Biochemist: What is the target, and where is the site?

Structural biologist: It is a WXG100 family type VII secretion target from Nocardia, possibly just one domain. The site is a largely hydrophobic helical surface flanked by loops bearing aromatic residues.

Biochemist: The target sequence is: MSTPNFNYGQSEIKAFNDAASGGVVHFDESAVRQAVGLYDKMINGLKGIRRNLTTLEDGSGFGGFDSGRQLQSGFSRKAADGIAVIDQLIDGAMQLQEAYLRAGGLFKEADKLNGDRIKIVGDLEAEDRKK

The starting 94-residue minibinder is: NNFSFAFFGPSKYFIALLIAVRLLKNYLKMAKTGDAKDFVDEIDDILDEFDDVLSKKVKKDLKKLKKLVKKVKDDDDAMKIFDQLMKVIKDLQN

Here is the predicted structure of the unmutated complex.
């Protein structure tokens, strides 16, 4: 259980998804699609941040400041920790998108998104192992 | 609107995600340019915009983050700022 590095609302997301899967929660389809779209924008922002952190992970410093003696090895570890946090936020946001889709009765789309999430998480984990 | 908050997911999680993205983007800009002014301004904006929904602990964390950002001089300082930034993100969910 050295699982998530921080609480990003995973138990609340699970409770919402369970209620939606059990048919307890029903939302209008167009409003659901709007909410999913907002989370898509946040996910895309997180992907951009992740890319920048990956670039900094390999560098000798940030570029804007004078480097400290031990920064390079210390920052590589902190960048990796930050990337892990970002990956957890992406995963949580996609799980919430899935819950919204189920709450809107869009079960085929929810199932497809869950499959996409599993692939994306697997690809992120593979990339993290190469470092 | 209560319906809007419940519908777009837990308002705490959405707010936490929004703040995390804003802070991380500003951190990266500061780290690459060496200019901390926009990051300080963004922390102030967050404290003003979310005053009613942020916990006392998160507000304290943000104020500490602001102090560290105002004093940034080198990559060692930027590393300390990153640690504090991760603490803010962690505490946003409490």
């Amino acid at each position: 259980m050295s699982t998530p590095n921080f609480n990003y609302g995973q138990s609340e997301i699970k409770a919402f998804n369970d209620a939606a899967s059990g048919g307890v929660v029903h939302f209008d389809e167009s409003a659901v699609r709007q909410a999913v779209g907002l989370y898509d924008k946040m996910i895309n922002g997180l992907k951009g941040i992740r890319r920048n952190l990956t670039t900094l992970e390999d560098g000798s410093g940030f570029g804007g400041f004078d480097s400290g003696r031990q920064l390079q090895s210390g920052f590589s570890r902190k960048a990796a920790d930050g990337i892990a946090v970002i990956d957890q936020l992406i995963d949580g946001a996609m799980q919430l998108q899935e819950a919204y889709l189920r709450a809107g009765g869009l079960f085929k789309e929810a199932d497809k998104l869950n499959g996409d999430r599993i692939k994306i998480v697997g690809d992120l984990e593979a990339e993290d192992r190469k470092k | 609107n209560n319906f809007s908050f419940a519908f777009f997911g837990p308002s705490k999680y959405f707010i936490a995600l929004l703040i995390a993205v804003r802070l991380l983007k500003n951190y990266l800009k500061m780290a690459k340019t060496g200019d901390a002014k926009d990051f300080v301004d963004e922390i102030d904006d967050i404290l003003d915009e979310f005053d009613d929904v942020l916990s006392k602990k998160v507000k304290k964390d943000l104020k500490k983050l602001k102090k560290l950002v105002k004093k940034v001089k080198d990559d060692d300082d930027a590393m300390k700022i990153f640690d504090q930034l991760m603490k803010v993100i962690k505490d946003l969910q409490n």

How much is experimental?

Structural biologist: Nothing: structures and effects on binding are a prediction model's presumably reasonable guesses, not measurements. Each step is compared with the best design so far, initially the starting one.

Biochemist: What do the binder replacements A6Y and M79F do?

Structural biologist: Predicted binding is essentially unchanged, so neither stays. In helix 1, Y6 reaches target V25 and F27, where alanine had no steady contact. In helix 5, F79 keeps target L71 and F75 but trades K78 for F62. These new contacts bring no net benefit.

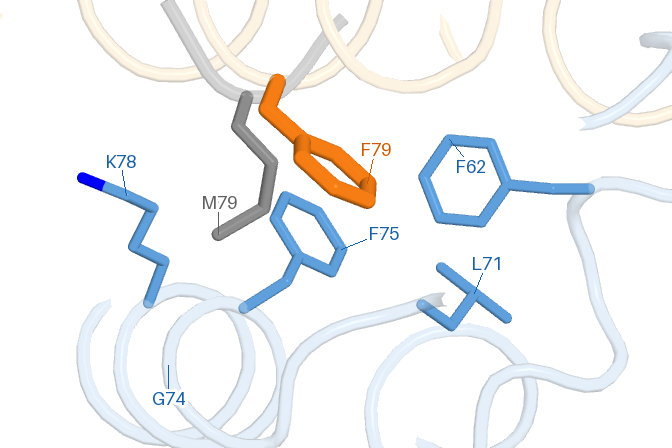
M79F near target F62, L71, F75 and K78, with the old side chain gray, the new one orange and target residues blue. Only one of the repeated predictions is pictured each time, with dashes for its possible hydrogen bonds; the text follows the consensus of the predictions, so the two can differ.

Biochemist: And F8I?

Structural biologist: It scores about level and is dropped. This loop phenylalanine only grazes target Y39 and Y100, and isoleucine makes no steady contact, so the ring seems dispensable.

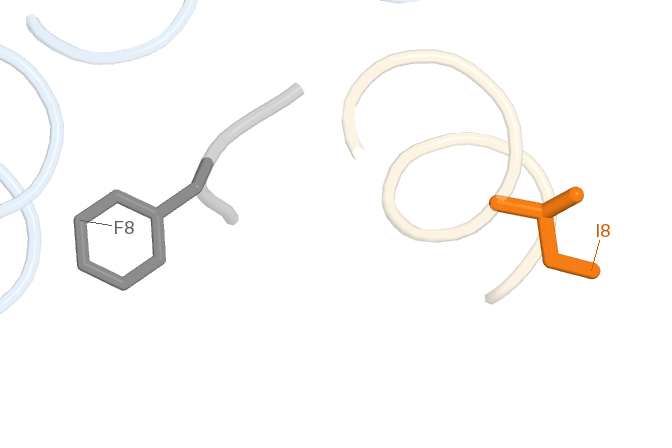
F8I, with the old binder laid onto the new pose and no target residue close enough to draw.

Biochemist: What about K25Q with Q93R?

Structural biologist: Predicted affinity hardly moves, and both are discarded. In helix 2, glutamine touches target I49 as lysine did, suggesting the charge is unnecessary. At the end of helix 5, R93 swaps target N7 and Y8 for F6.

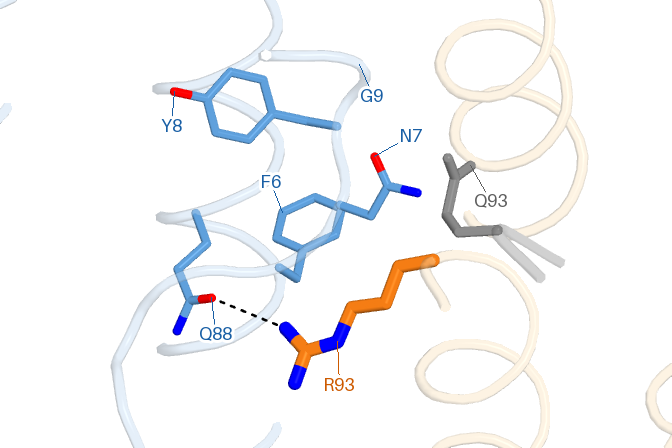
Q93R beside target F6, N7 and Y8.

Biochemist: G34L and N94S?

Structural biologist: The pair is predicted to bind about equally well and is not kept. Both loop positions lose faint contacts, 34 with target G64 and F65, and 94 with target N7. Binder M30 also leaves target F65 without evident cost.

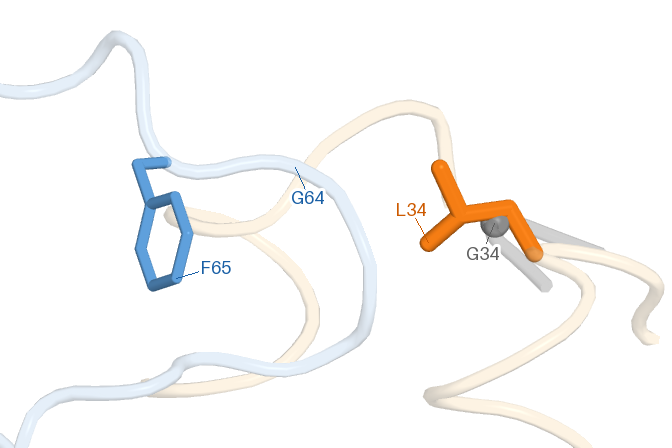
G34L near target G64 and F65.

Biochemist: What does K73R do?

Structural biologist: Predicted binding stays much the same, so lysine remains. Either positively charged side chain merely brushes target F65 from this loop.

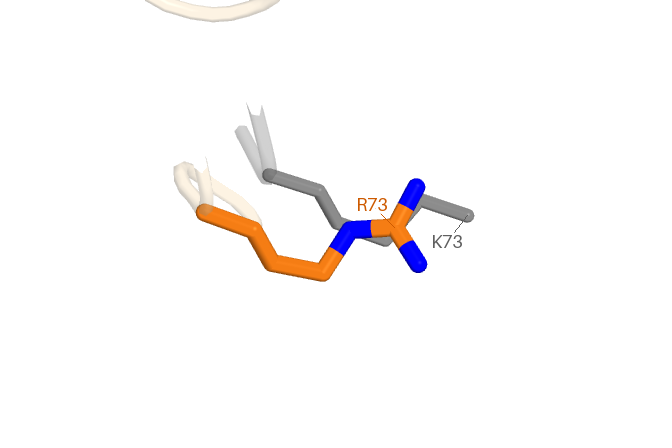
K73R, with no target residue close enough to draw.

Biochemist: And M86D?

Structural biologist: Predicted affinity decreases sharply, and the replacement is rejected. The helix 5 methionine lightly touches target G82 and V85, whereas aspartate has no steady contact. Binder Y27 and A31 also lose target F62. A short, charged side chain is probably costly to shield from water beside this nonpolar surface.

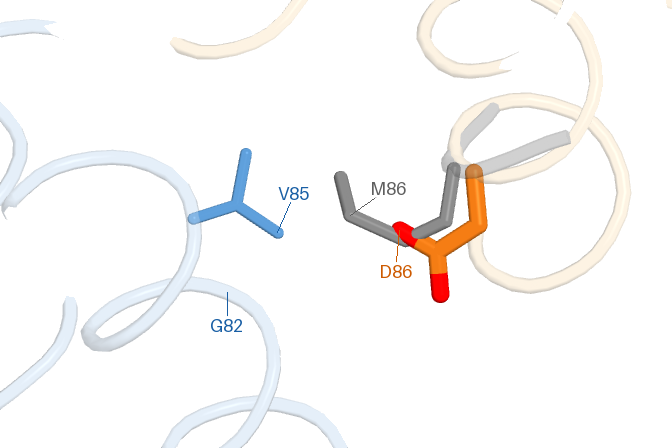
M86D near target G82 and V85.

Biochemist: How does V21I fare?

Structural biologist: It is predicted to bind better and becomes the best design so far. In helix 2, valine rests against target M42 and L46; isoleucine keeps both and adds I49. Its extra carbon plausibly fills this hydrophobic patch more completely, although binder K32 loses its hydrogen bond to target N52.

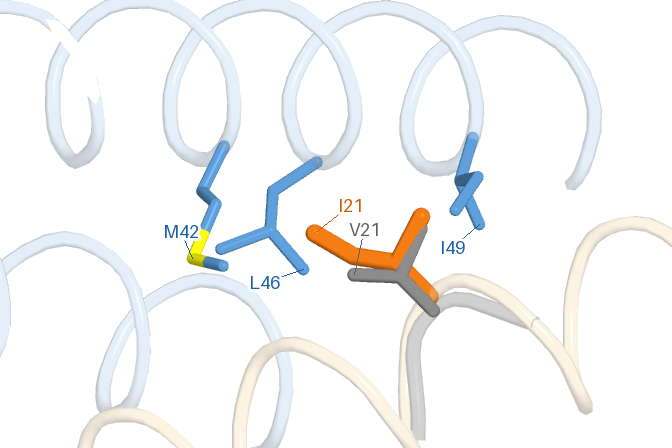
V21I against target M42, L46 and I49.

Biochemist: What about F5N with M30K?

Structural biologist: That design scores far below the best so far and is dropped. Position 5, in helix 1, has no steady target contact either way. In helix 2, K30 loses methionine's contact with target F65, but that was lost harmlessly before, so it hardly explains the fall. Either polar replacement might disturb the binder's own fold.

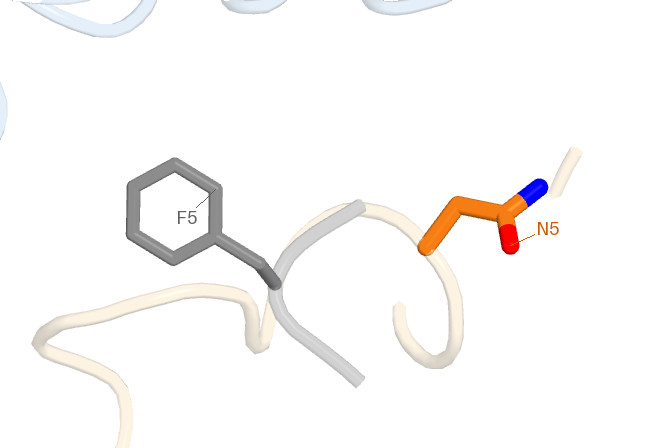
F5N, with the old binder laid onto the new pose and no target residue close enough to draw.

Biochemist: D74N and D75E?

Structural biologist: Predicted binding is about the same, so both are left behind. Loop position 74 skims target F65 with or without its charge. In helix 5, the longer E75 meets target F62 instead of S67 and L71.

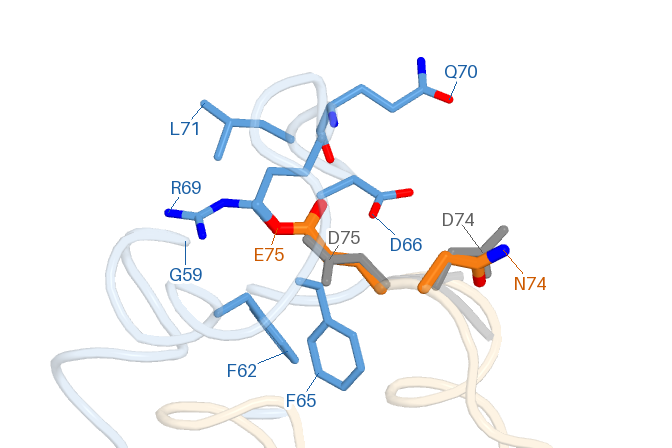
D75E and D74N near target F62, F65 and L71.

Biochemist: And D74N paired with M79F?

Structural biologist: They score roughly even with the best design so far, which stands. N74 still only grazes target F65. F79 exchanges target G74 for F62 while keeping L71, F75 and K78. Neither pairing shows an advantage for a ring at 79.

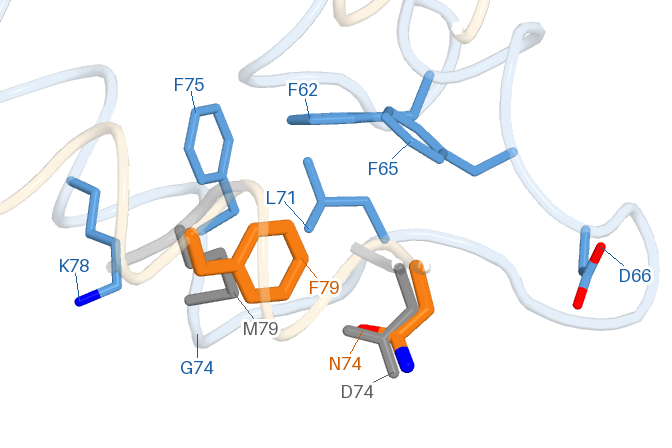
M79F and D74N near target F62, F65, L71, F75 and K78.

Biochemist: What happens with A31V and Q93F?

Structural biologist: Predicted affinity increases, and both join I21 in the best design so far. In helix 2, V31 retains target F62 and the backbone hydrogen bond to G64, and adds L56. F93 keeps target Y8 and trades N7 for F6 and L89. Both put more nonpolar surface against hydrophobic partners, a plausible benefit, but their contributions cannot be separated.

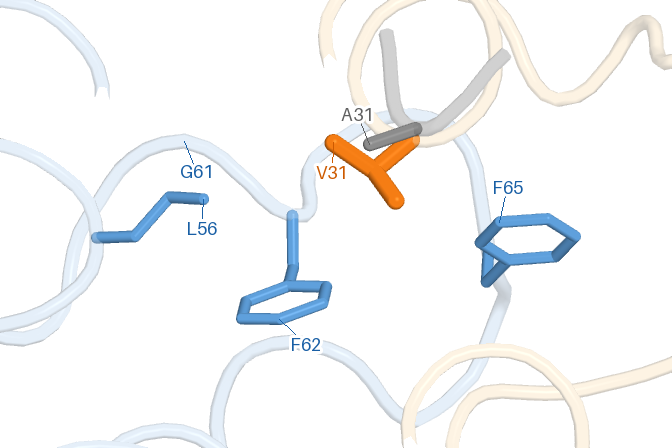
A31V beside target L56, F62 and F65.

Biochemist: N2M with Y27F?

Structural biologist: The pair is superior by the score and is carried forward. In helix 1, M2 loses asparagine's faint contacts with target H26 and F27. In helix 2, binder Y27 only brushed target F62 and F75, whereas phenylalanine settles against F75. Binder V31 also gains target F75, while V31 and K32 lose their backbone hydrogen bonds to target G64. Removing the hydroxyl may suit these aromatic surroundings, though neither replacement is tested alone.

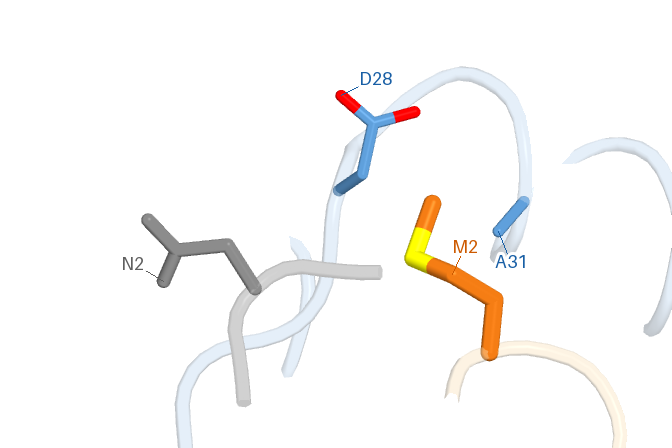
N2M near target D28 and A31, with the old binder laid onto the new pose.

Biochemist: What about F7L and F82N?

Structural biologist: Predicted binding is greatly reduced, so both are rejected. In helix 1, L7 loses a marginal contact with target Y100. In helix 5, F82 nestles among target L53, F75, K78, A79 and G82, whereas asparagine just grazes K78. Emptying that largely nonpolar pocket is the likelier cause, although F7L may contribute.

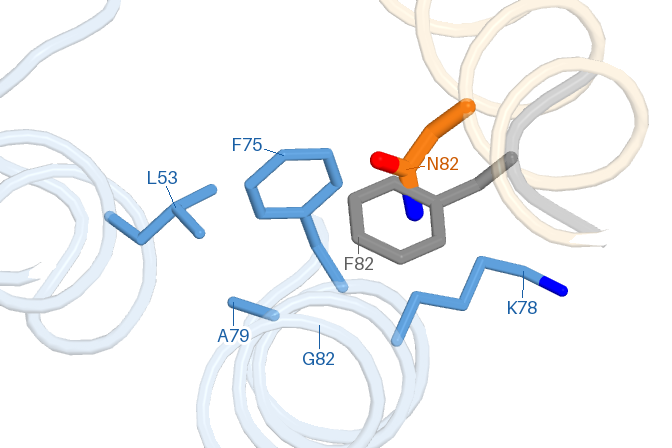
F82N among target L53, F75, K78, A79 and G82.

Biochemist: G9M and K90I?

Structural biologist: Predicted affinity holds about steady, and neither is adopted. Loop position 9 makes no lasting target contact either way. In helix 5, I90 leans on target F6 as lysine did, so either side chain's carbons may suffice.

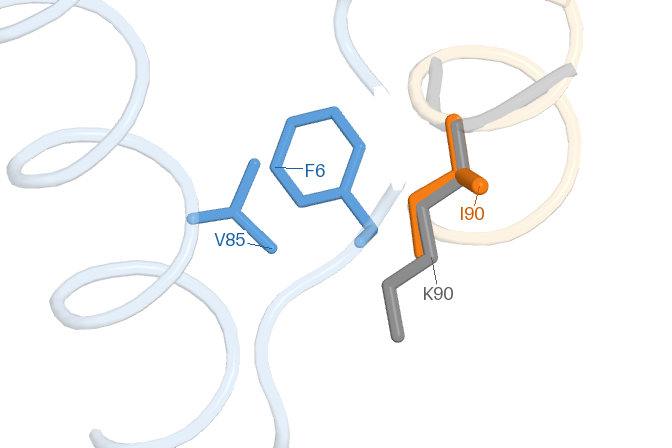
K90I near target F6 and V85.

Biochemist: And D74H with D75Y?

Structural biologist: They are comparable by the score and are not retained. Position 74 shifts its faint contacts from target Q70 and L71 to F65. Y75 meets target F62 and L71 rather than Q70 and S73, while binder V31 loses target F75. This edge seems to accommodate several arrangements.

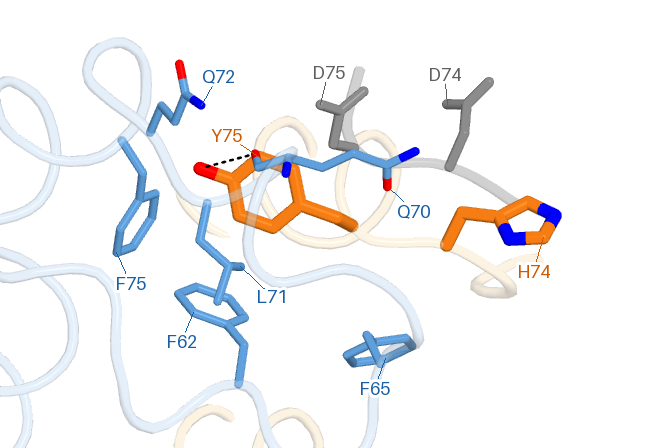
D75Y and D74H near target F62, F65, Q70 and L71, with the old binder laid onto the new pose.

Biochemist: How about V31E and M86Q?

Structural biologist: The design is predicted to bind worse and is set aside. E31 keeps target F62 and regains the backbone bond to G64, but loses F75. Q86 gives up target V85, touches D81 and hydrogen-bonds to the backbone of target K78 and G82. Those bonds apparently fail to repay putting polar groups on hydrophobic surfaces. That fits M86D, though either replacement could be responsible here.

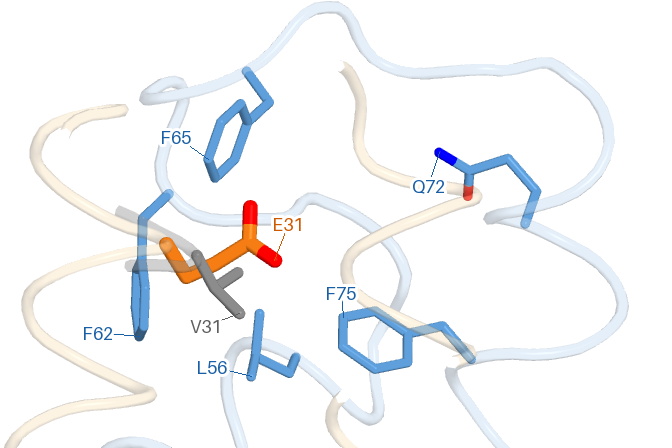
V31E near target L56, F62, F65 and F75.

Biochemist: F14T with N94Q?

Structural biologist: Predicted binding is practically unchanged, so neither is kept. In helix 2, F14 lies against target L38, Y39 and M42, whereas threonine hydrogen-bonds to Y39. Q94 turns a glancing contact with target N7 into a hydrogen bond to its backbone. These bonds may offset the lost packing.

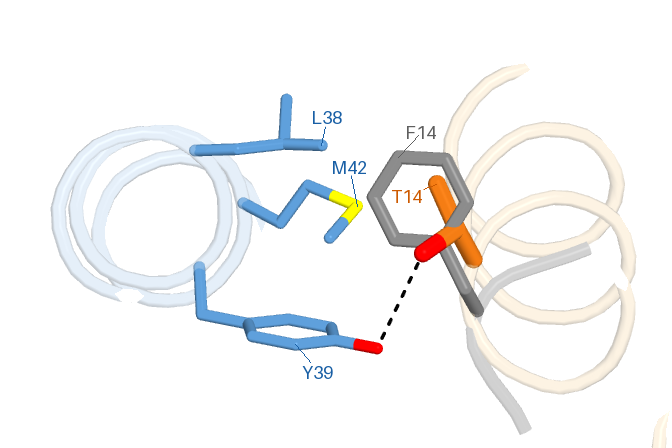
F14T beside target L38, Y39 and M42.

Biochemist: Which design is best overall?

Structural biologist: The one carrying N2M, V21I, Y27F, A31V and Q93F. It scores far above the start, and its interface is confidently predicted.

Its sequence is: NMFSFAFFGPSKYFIALLIAIRLLKNFLKMVKTGDAKDFVDEIDDILDEFDDVLSKKVKKDLKKLKKLVKKVKDDDDAMKIFDQLMKVIKDLFN

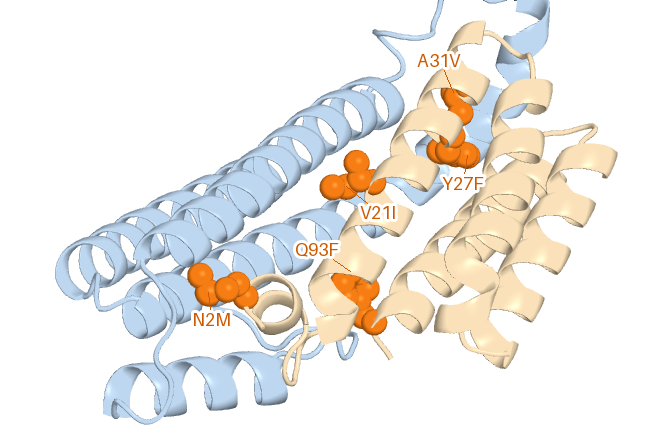
The final complex, with the target pale blue, the binder pale orange and side chains differing from the start as orange spheres.

Biochemist: So what does this target want from a binder?

Structural biologist: The predictions favor close hydrophobic packing from helices 2 and 5. The clearest single gain is isoleucine at binder 21, against target M42, L46 and I49. Binder Y13, L17, L18, L24 and L28 extend that surface, and binder D83 forms a salt bridge with target K78, but these are untested.

Evidence from paired replacements favors phenylalanine at binder 27 and valine at 31 around target F75, phenylalanine at 82 in the pocket by target L53, and phenylalanine at 93 against target Y8 and L89. Methionine suits binder 86, beside target V85.

The predictions argue against aspartate at binder 86 and, less certainly, polar replacements at 31, 82, or 5 and 30 together. Extra contacts around binder 74, 75 and 79 bring no predicted gain.